Interviewer: The target, a bacterial VRR-NUC domain-containing protein, is MGIKKQPEYELQKAICRYLDVQYPRAIYLSDTVASVKLKIPQQMRNKAIQKSGVKIPDLLILEPRGAFSGLFIELKVDTPFKKNGELKAGDHLAGQMQTIKDLKQRGYYSCFSWGFEMTRTLIDRYFALADKN

The starting antibody Fv is VH: DVQLQESGPSLVKPSQTLSLTCSVTGDSVSKRIWSWIRKFPGNRLEYMGYVYPDGSTYYNPSLKSRISITRDTSKNQYYLDLNSVTTEDTATYYCANNNGDYWGQGTLVTVSA VL: DIVLTQSPATLSVTPGNSVSLSCRASQSVQDFLHWYQQKSHESPRLLIKAASQRASGIPSRFSGSGSGTDFTLSINSVETEDFGMYFCQQEVQVNPTFGGGTKLEIK

The predicted pose of the binder on its target:
Amino acid sequence: MGIKKQPEYELQKAICRYLDVQYPRAIYLSDTVASVKLKIPQQMRNKAIQKSGVKIPDLLILEPRGAFSGLFIELKVDTPFKKNGELKAGDHLAGQMQTIKDLKQRGYYSCFSWGFEMTRTLIDRYFALADKN
Amino acid sequence: DVQLQESGPSLVKPSQTLSLTCSVTGDSVSKRIWSWIRKFPGNRLEYMGYVYPDGSTYYNPSLKSRISITRDTSKNQYYLDLNSVTTEDTATYYCANNNGDYWGQGTLVTVSA
Amino acid sequence: DIVLTQSPATLSVTPGNSVSLSCRASQSVQDFLHWYQQKSHESPRLLIKAASQRASGIPSRFSGSGSGTDFTLSINSVETEDFGMYFCQQEVQVNPTFGGGTKLEIK
């Protein structure tokens, strides 16, 4: 009996716990199936209740701050960028990048973040912005 | 309004510890990330480190064995200690919030025999 | 470490003209790129945060653009109070770094 490591789940869990402790009044939504292997019928059901062609980030912090209506973070264990600065190959990453760009145009703060320290720093910087209205 | 003020010695001898205080008014030392930055002669800026709201710290790897950042929430102050200084540590030292909206006026520290 | 390369090192301009300052990152910083102004004997002043957002109280003649690795600070119709040093700074990870600066001076 071995416990398989799920590094992205452990990161997501750690970030959610950080939010709960440091910002207990914050409202957020975290992707509940990001680390779950779904069987094909379950995948089809899940797709049926999501916007087609949009790859919503793993973590949605529903708290307006400064000029932003919320902080939407695509969580990664490691950088999704090559050393030359280009996004790594793959349709999944490309779709996530496009969704981030679309969210930014709509007034959200949205980005990739990798690792616990980077992500909690981003969260602390976001909550240090002035309240909206 | 948030205001930051550095205080400490302007002259430190080599091998000694450089110790600075940042006094913060208008905001809480426990609520933000608070930073120490220095500017060398020749206009090079270096981020030295910072303290998180939960009290944990980040230190620039180039300084990691020599730097300590601490705070006193009852006085609303945070501190820089830089051990074993050399003349290479001569710089203007700033405290600032991590977002960069508020900076102290800066204090020149000269390391000289 | 992420290296930020600013160009030109010095830019001479007659007041009233417009200029652009460049900052290039050695790897993607997404939008985590900030611009500071520093005049002689003053503390750095945040101009632009998150690549393109003017900080509070910054005149509209300052604007920022770019994403990823290539960033530009534009000053439309330079005024005499604009002369000084300009630094870019990245915060994509926990280890922030500054560019070497661009000196904006009167022609």

Where do they meet?

Designer: Mainly along the target's helix from E117 to A128, with the light chain also reaching F81, K104 and the strand around F112. H: and L: mark the antibody's heavy and light chains, each numbered sequentially; unprefixed residues are the target's. All structures and binding outcomes here are computed, not measured.

Interviewer: The first round changes Y to S at position H:50, P to W at H:53, D to P at H:54 and D to L at L:31. Does the modelled complex tighten or loosen?

Designer: It loosens greatly, and no reliable pose emerges. H:P53 rested against D124, while H:D54 and L:D31 formed salt bridges with R120 and K104. Removing both acids plausibly contributes.

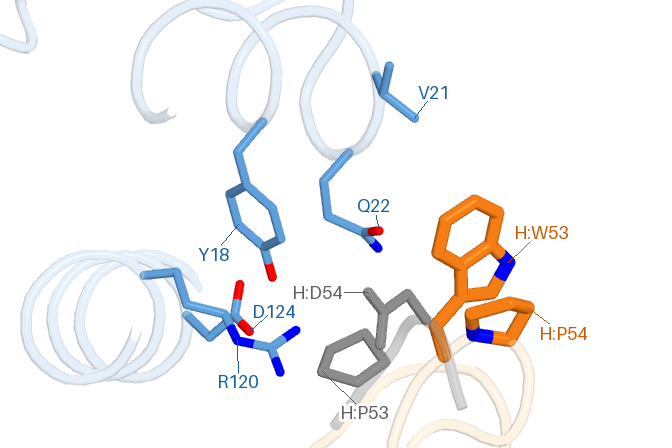
P to W at H:53 and D to P at H:54, overlaid on the earlier pose near R120 and D124, with old side chains gray, new ones orange and target residues blue. Dashes in these pictures mark polar contacts in a single prediction; the description keeps to bonds found in a majority of the models.

Interviewer: Do Y to F at H:50 and N to Y at H:99 weaken the interaction?

Designer: Yes, severely, in the prediction. H:50 stays marginal, but H:Y99 lies against L129 and gives up the asparagine's hydrogen bond to the R125 backbone, a possible cause.

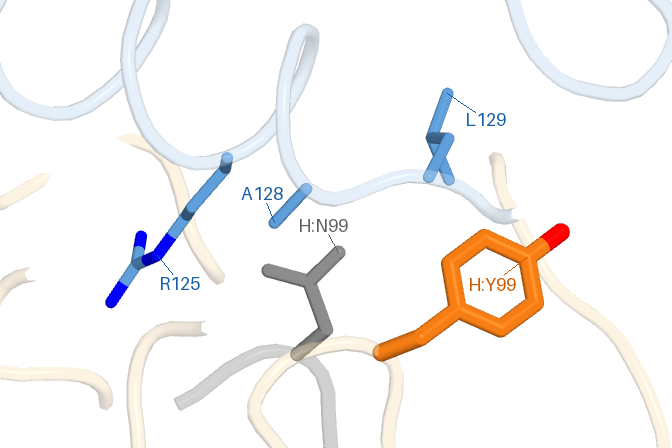
N to Y at H:99, near R125 and L129.

Interviewer: Take K to R at H:31, Y to R at H:52, Q to I at L:53 and V to N at L:92. A stronger or weaker candidate?

Designer: Stronger, the model suggests, so this becomes the working design. H:R52 keeps the tyrosine's hydrogen bond to T121 and adds a salt bridge with E117, despite the positive R120 nearby. H:R31 now brushes A128 and L129, L:I53 still meets F68, and L:N92 eases off W114. No single edit can claim the gain.

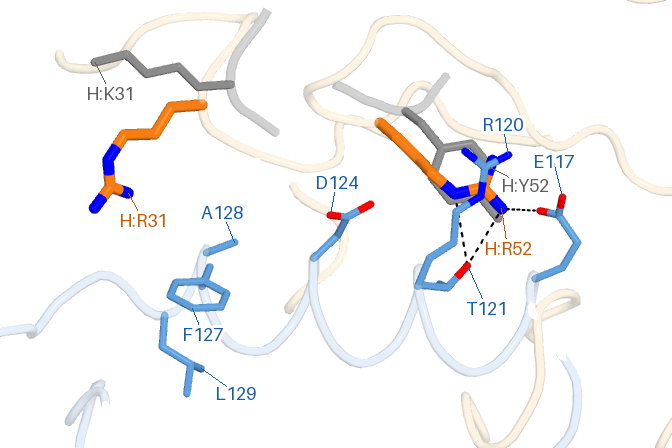
Y to R at H:52 and K to R at H:31, near E117, T121 and A128.

Interviewer: What would you expect from P to I at H:53 and S to Y at L:28?

Designer: Much weaker binding, probably. L:Y28 adds M97 to its contacts with F81 and G85, but H:I53 only grazes D124, where proline sat snugly. Proline's rigid ring may help shape that loop.

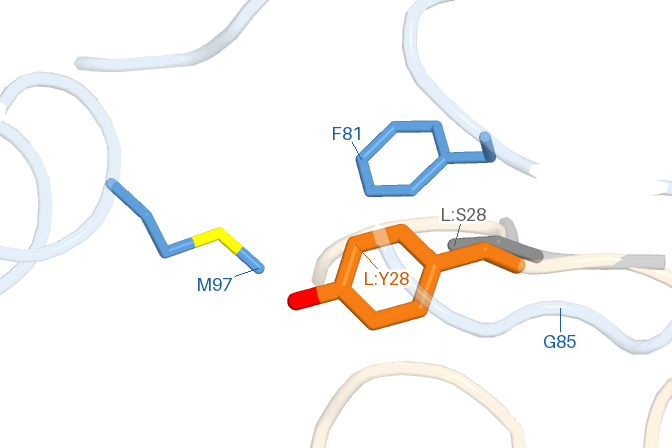
S to Y at L:28, near F81, G85 and M97.

Interviewer: What do S to T at H:30, I to L at H:33 and E to S at L:91 do to affinity?

Designer: They raise predicted affinity, and all three are kept. H:30 stays off the target, while H:L33 extends its packing from D124 to R125. L:S91 loses glutamate's salt bridge with R125 but retains the backbone hydrogen bond, so that bridge appears dispensable here.

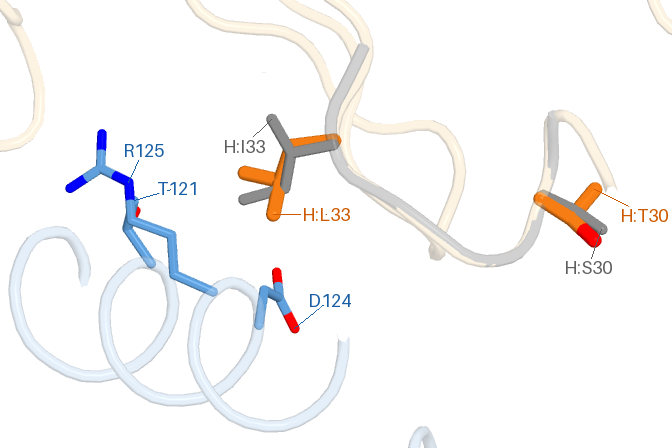
I to L at H:33 and S to T at H:30, with D124 and R125.

Interviewer: Do R to Y at H:32, R to G at H:52, N to H at H:98 and S to E at L:28 tighten or loosen the complex?

Designer: They loosen it in the model. Glycine leaves H:52 without its contacts to E117, R120 and T121. H:Y32 and H:H98 still touch A128 and R125, respectively, but no longer hydrogen-bond to them. L:E28 keeps its neighbours, so the lost polar contacts are likelier culprits.

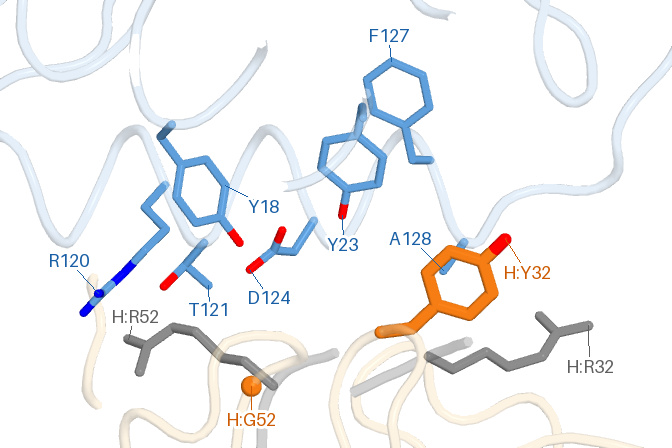
R to Y at H:32 and R to G at H:52, near T121 and A128.

Interviewer: Do R to Y at H:52, F to M at L:32, S to K at L:91 and Q to D at L:93 weaken the interaction?

Designer: No, the predicted interaction is essentially unaffected, and the working design stands. H:Y52 drops the E117 bridge but still bonds to T121. L:M32 keeps C111 while losing Y109 and L122, L:K91 adds packing against R125, and L:D93 stays peripheral. Gains and losses may cancel.

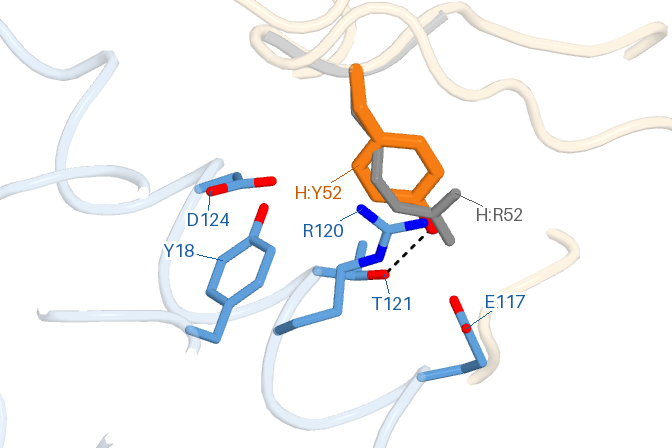
R to Y at H:52, near E117, R120 and T121.

Interviewer: Is a variant with L to E at H:33, S to Q at L:28, Q to L at L:30 and D to E at L:31 stronger or weaker?

Designer: Far weaker, by the prediction. H:E33 bridges to R125 but puts negative charge beside D124, and the heavy chain loses hydrogen bonds to T121 and R125. L:L30 cannot make glutamine's bond to the F112 backbone. A new bond from L:Q28 to G85 and the retained K104 bridge apparently cannot compensate.

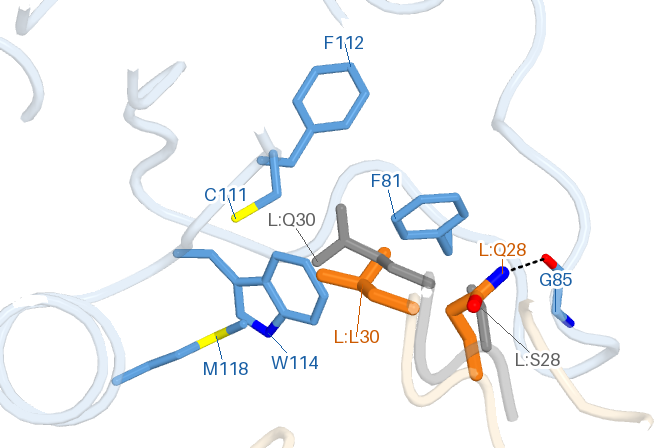
Q to L at L:30 and S to Q at L:28, near F81, G85 and F112.

Interviewer: What would you expect from R to E at H:52 and S to Q at L:91?

Designer: Much weaker binding is likely, and the model finds no dependable pose. An acid replacing the arginine that paired with E117 could be repelled, though the longer side chain at L:91 may also matter.

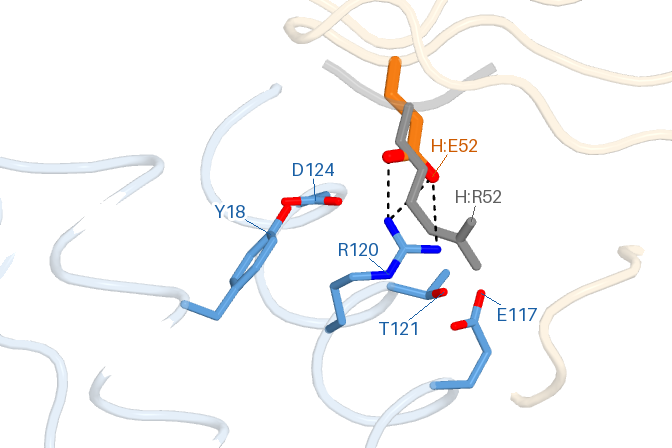
R to E at H:52, near E117 and R120.

Interviewer: How do N to F at L:92 and V to M at L:94 affect affinity?

Designer: They lower predicted affinity sharply. L:F92 presses against W114 and M118, which asparagine only skimmed, and L:M94 still meets E117. The contacts don't explain the drop.

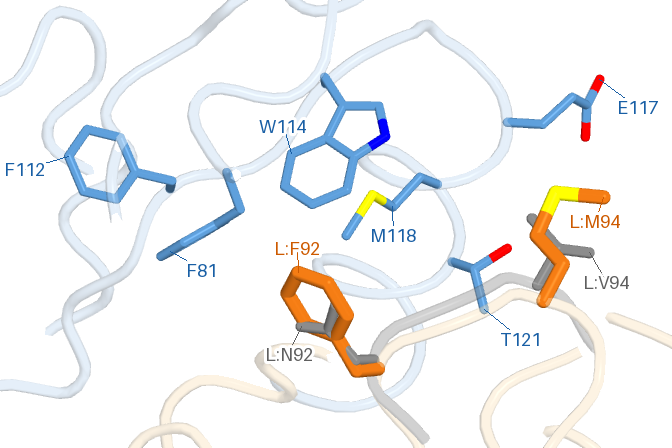
V to M at L:94 and N to F at L:92, near W114, E117 and M118.

Interviewer: Do N to D at H:98 and Q to G at L:93 tighten or loosen the complex?

Designer: They tighten the modelled complex, and both enter the working design. H:D98 turns a hydrogen bond with R125 into a salt bridge. L:G93 bonds to the same arginine through its backbone, perhaps helped by glycine's flexibility, where glutamine hardly reached it. H:R31 also gains bonds to the A128 and L129 backbone.

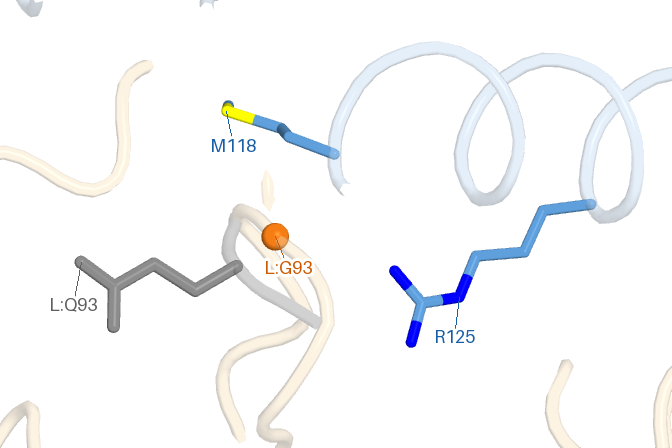
Q to G at L:93, near M118 and R125.

Interviewer: Do R to K at H:32, R to K at H:52, D to G at L:31 and S to T at L:91 weaken the interaction?

Designer: Yes, the model predicts a large loss. H:K32 lets go of A128, and H:K52 trades E117 and T121 for Y18 and D124. The K104 bridge and L:91's bond to R125 also vanish. Lysine keeps arginine's charge, but seemingly not its hydrogen-bonding geometry.

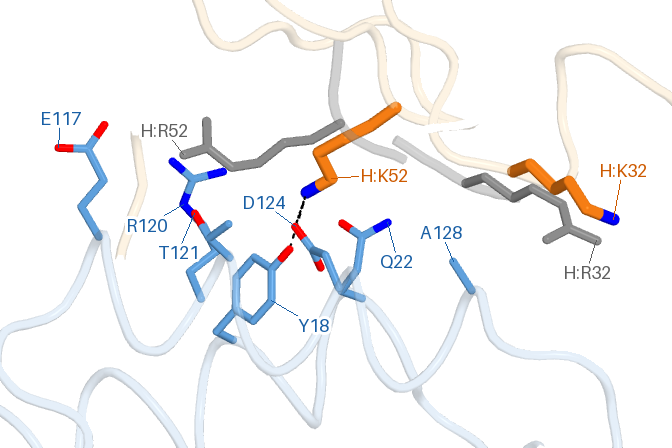
R to K at H:52 and H:32, near E117, D124 and A128.

Interviewer: Would D to P at H:98, F to W at L:32 and S to P at L:91 give a stronger or weaker candidate?

Designer: A much weaker one, computationally. H:P98 still contacts R125 but has no charge to pair with it, and L:P91 loses its backbone bond there. L:W32 keeps only Y109, perhaps too bulky to sit against C111 and L122 as phenylalanine does.

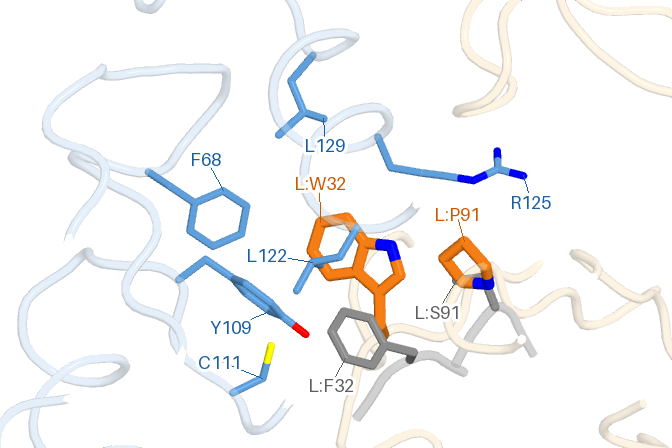
F to W at L:32 and S to P at L:91, near Y109, L122 and R125.

Interviewer: What would you expect from N to V at L:92 and P to Q at L:96?

Designer: Weaker binding, likely. Before and after, L:92 only skims W114 and M118, and L:96 skims R125, so the contacts offer no explanation.

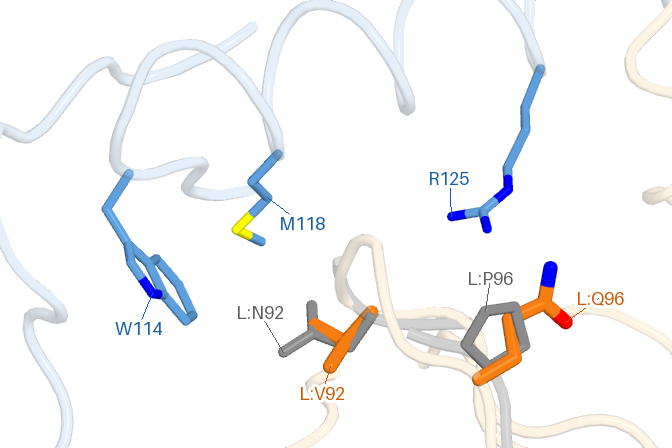
N to V at L:92 and P to Q at L:96, near W114 and R125.

Interviewer: What do L to Q at H:33, D to E at H:98, Q to E at L:27 and S to T at L:91 do to affinity?

Designer: Predicted affinity falls steeply. H:Q33 withdraws from D124 and R125, H:E98 misses the salt bridge despite its charge, and L:T91 loses the backbone bond. L:27 remains peripheral. The arrangement around R125 seems sensitive to side-chain length and shape.

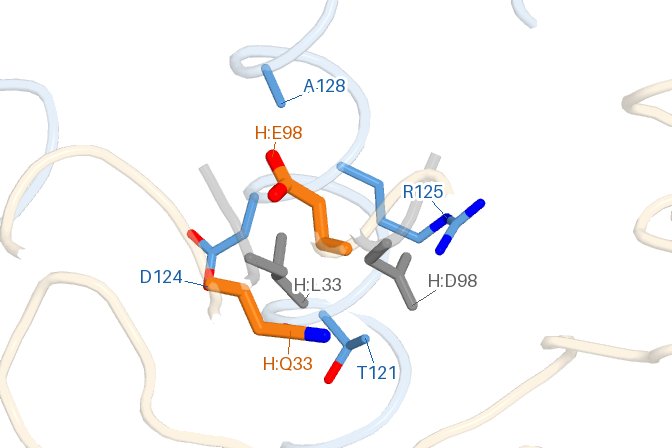
L to Q at H:33 and D to E at H:98, near D124 and R125.

Interviewer: Do R to L at H:31, D to Q at H:54 and N to K at L:92 tighten or loosen the complex?

Designer: The computed complex loosens. H:L31 forfeits arginine's bonds to A128 and L129 and its salt bridge with D131. H:Q54 leaves R120 for Y18 and Q22. These losses probably outweigh L:K92's closer packing against W114 and M118.

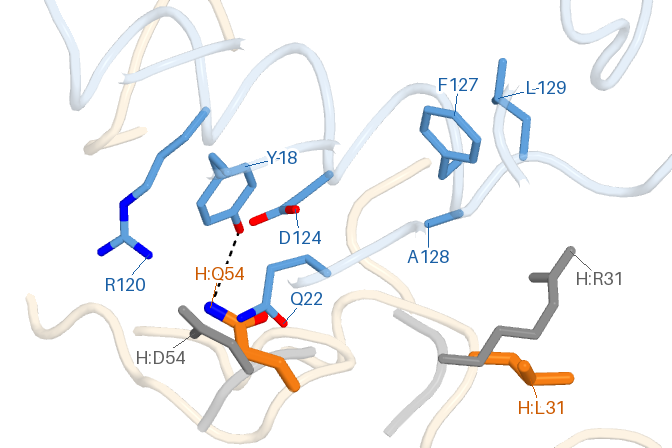
D to Q at H:54 and R to L at H:31, near Q22, R120 and A128.

Interviewer: Do R to I at H:31, R to N at H:52, S to W at L:91 and G to I at L:93 weaken the interaction?

Designer: Yes, drastically in the model, which settles on no trustworthy pose. Two well-connected arginines go, and bulky residues replace the small ones bonding to R125, possibly crowding it.

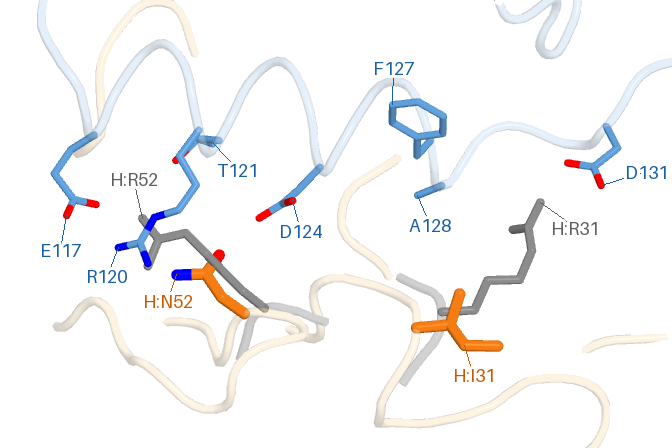
R to I at H:31 and R to N at H:52, near E117, T121 and D131.

Interviewer: Which design comes out best?

Designer: The working design carrying the edits from rounds three, five and eleven. Its interface is confidently modelled, and its predicted binding is far better than the start's: VH: DVQLQESGPSLVKPSQTLSLTCSVTGDSVTRRLWSWIRKFPGNRLEYMGYVRPDGSTYYNPSLKSRISITRDTSKNQYYLDLNSVTTEDTATYYCANDNGDYWGQGTLVTVSA VL: DIVLTQSPATLSVTPGNSVSLSCRASQSVQDFLHWYQQKSHESPRLLIKAASIRASGIPSRFSGSGSGTDFTLSINSVETEDFGMYFCQQSNGVNPTFGGGTKLEIK

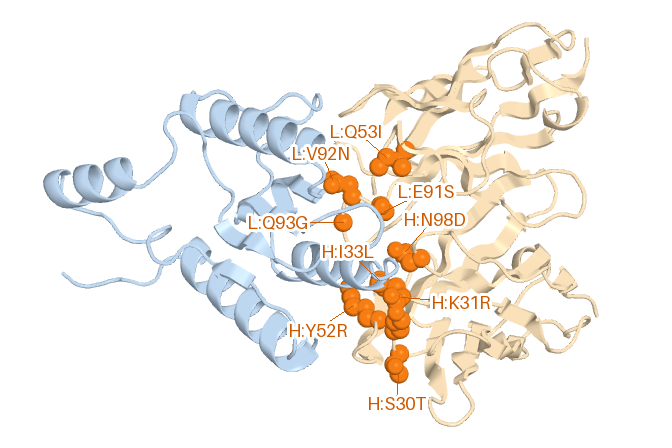
The final complex, with the target pale blue, the binder pale orange and side chains that differ from the start as orange spheres.

Interviewer: So what does this target want from a binder?

Designer: Edits came in groups, so individual preferences are inferences. The predictions favor surrounding R125 with aspartate at H:98, leucine at H:33, asparagine at H:99, and backbone hydrogen bonds from serine at L:91 and glycine at L:93. They favor arginines at H:31 and H:32 for the helix end, arginine or tyrosine at H:52 for T121, proline at H:53 against D124, and aspartate at H:54 for R120. Elsewhere, L:Q30 bonds to the F112 backbone, L:D31 pairs with K104, and L:F32 covers Y109, C111 and L122.

They disfavor acids at H:33 or H:52, near the target's D124 and E117, and trading hydrogen bonds for bulk. Even swaps that preserve charge deserve caution, because they can lose the modelled partner.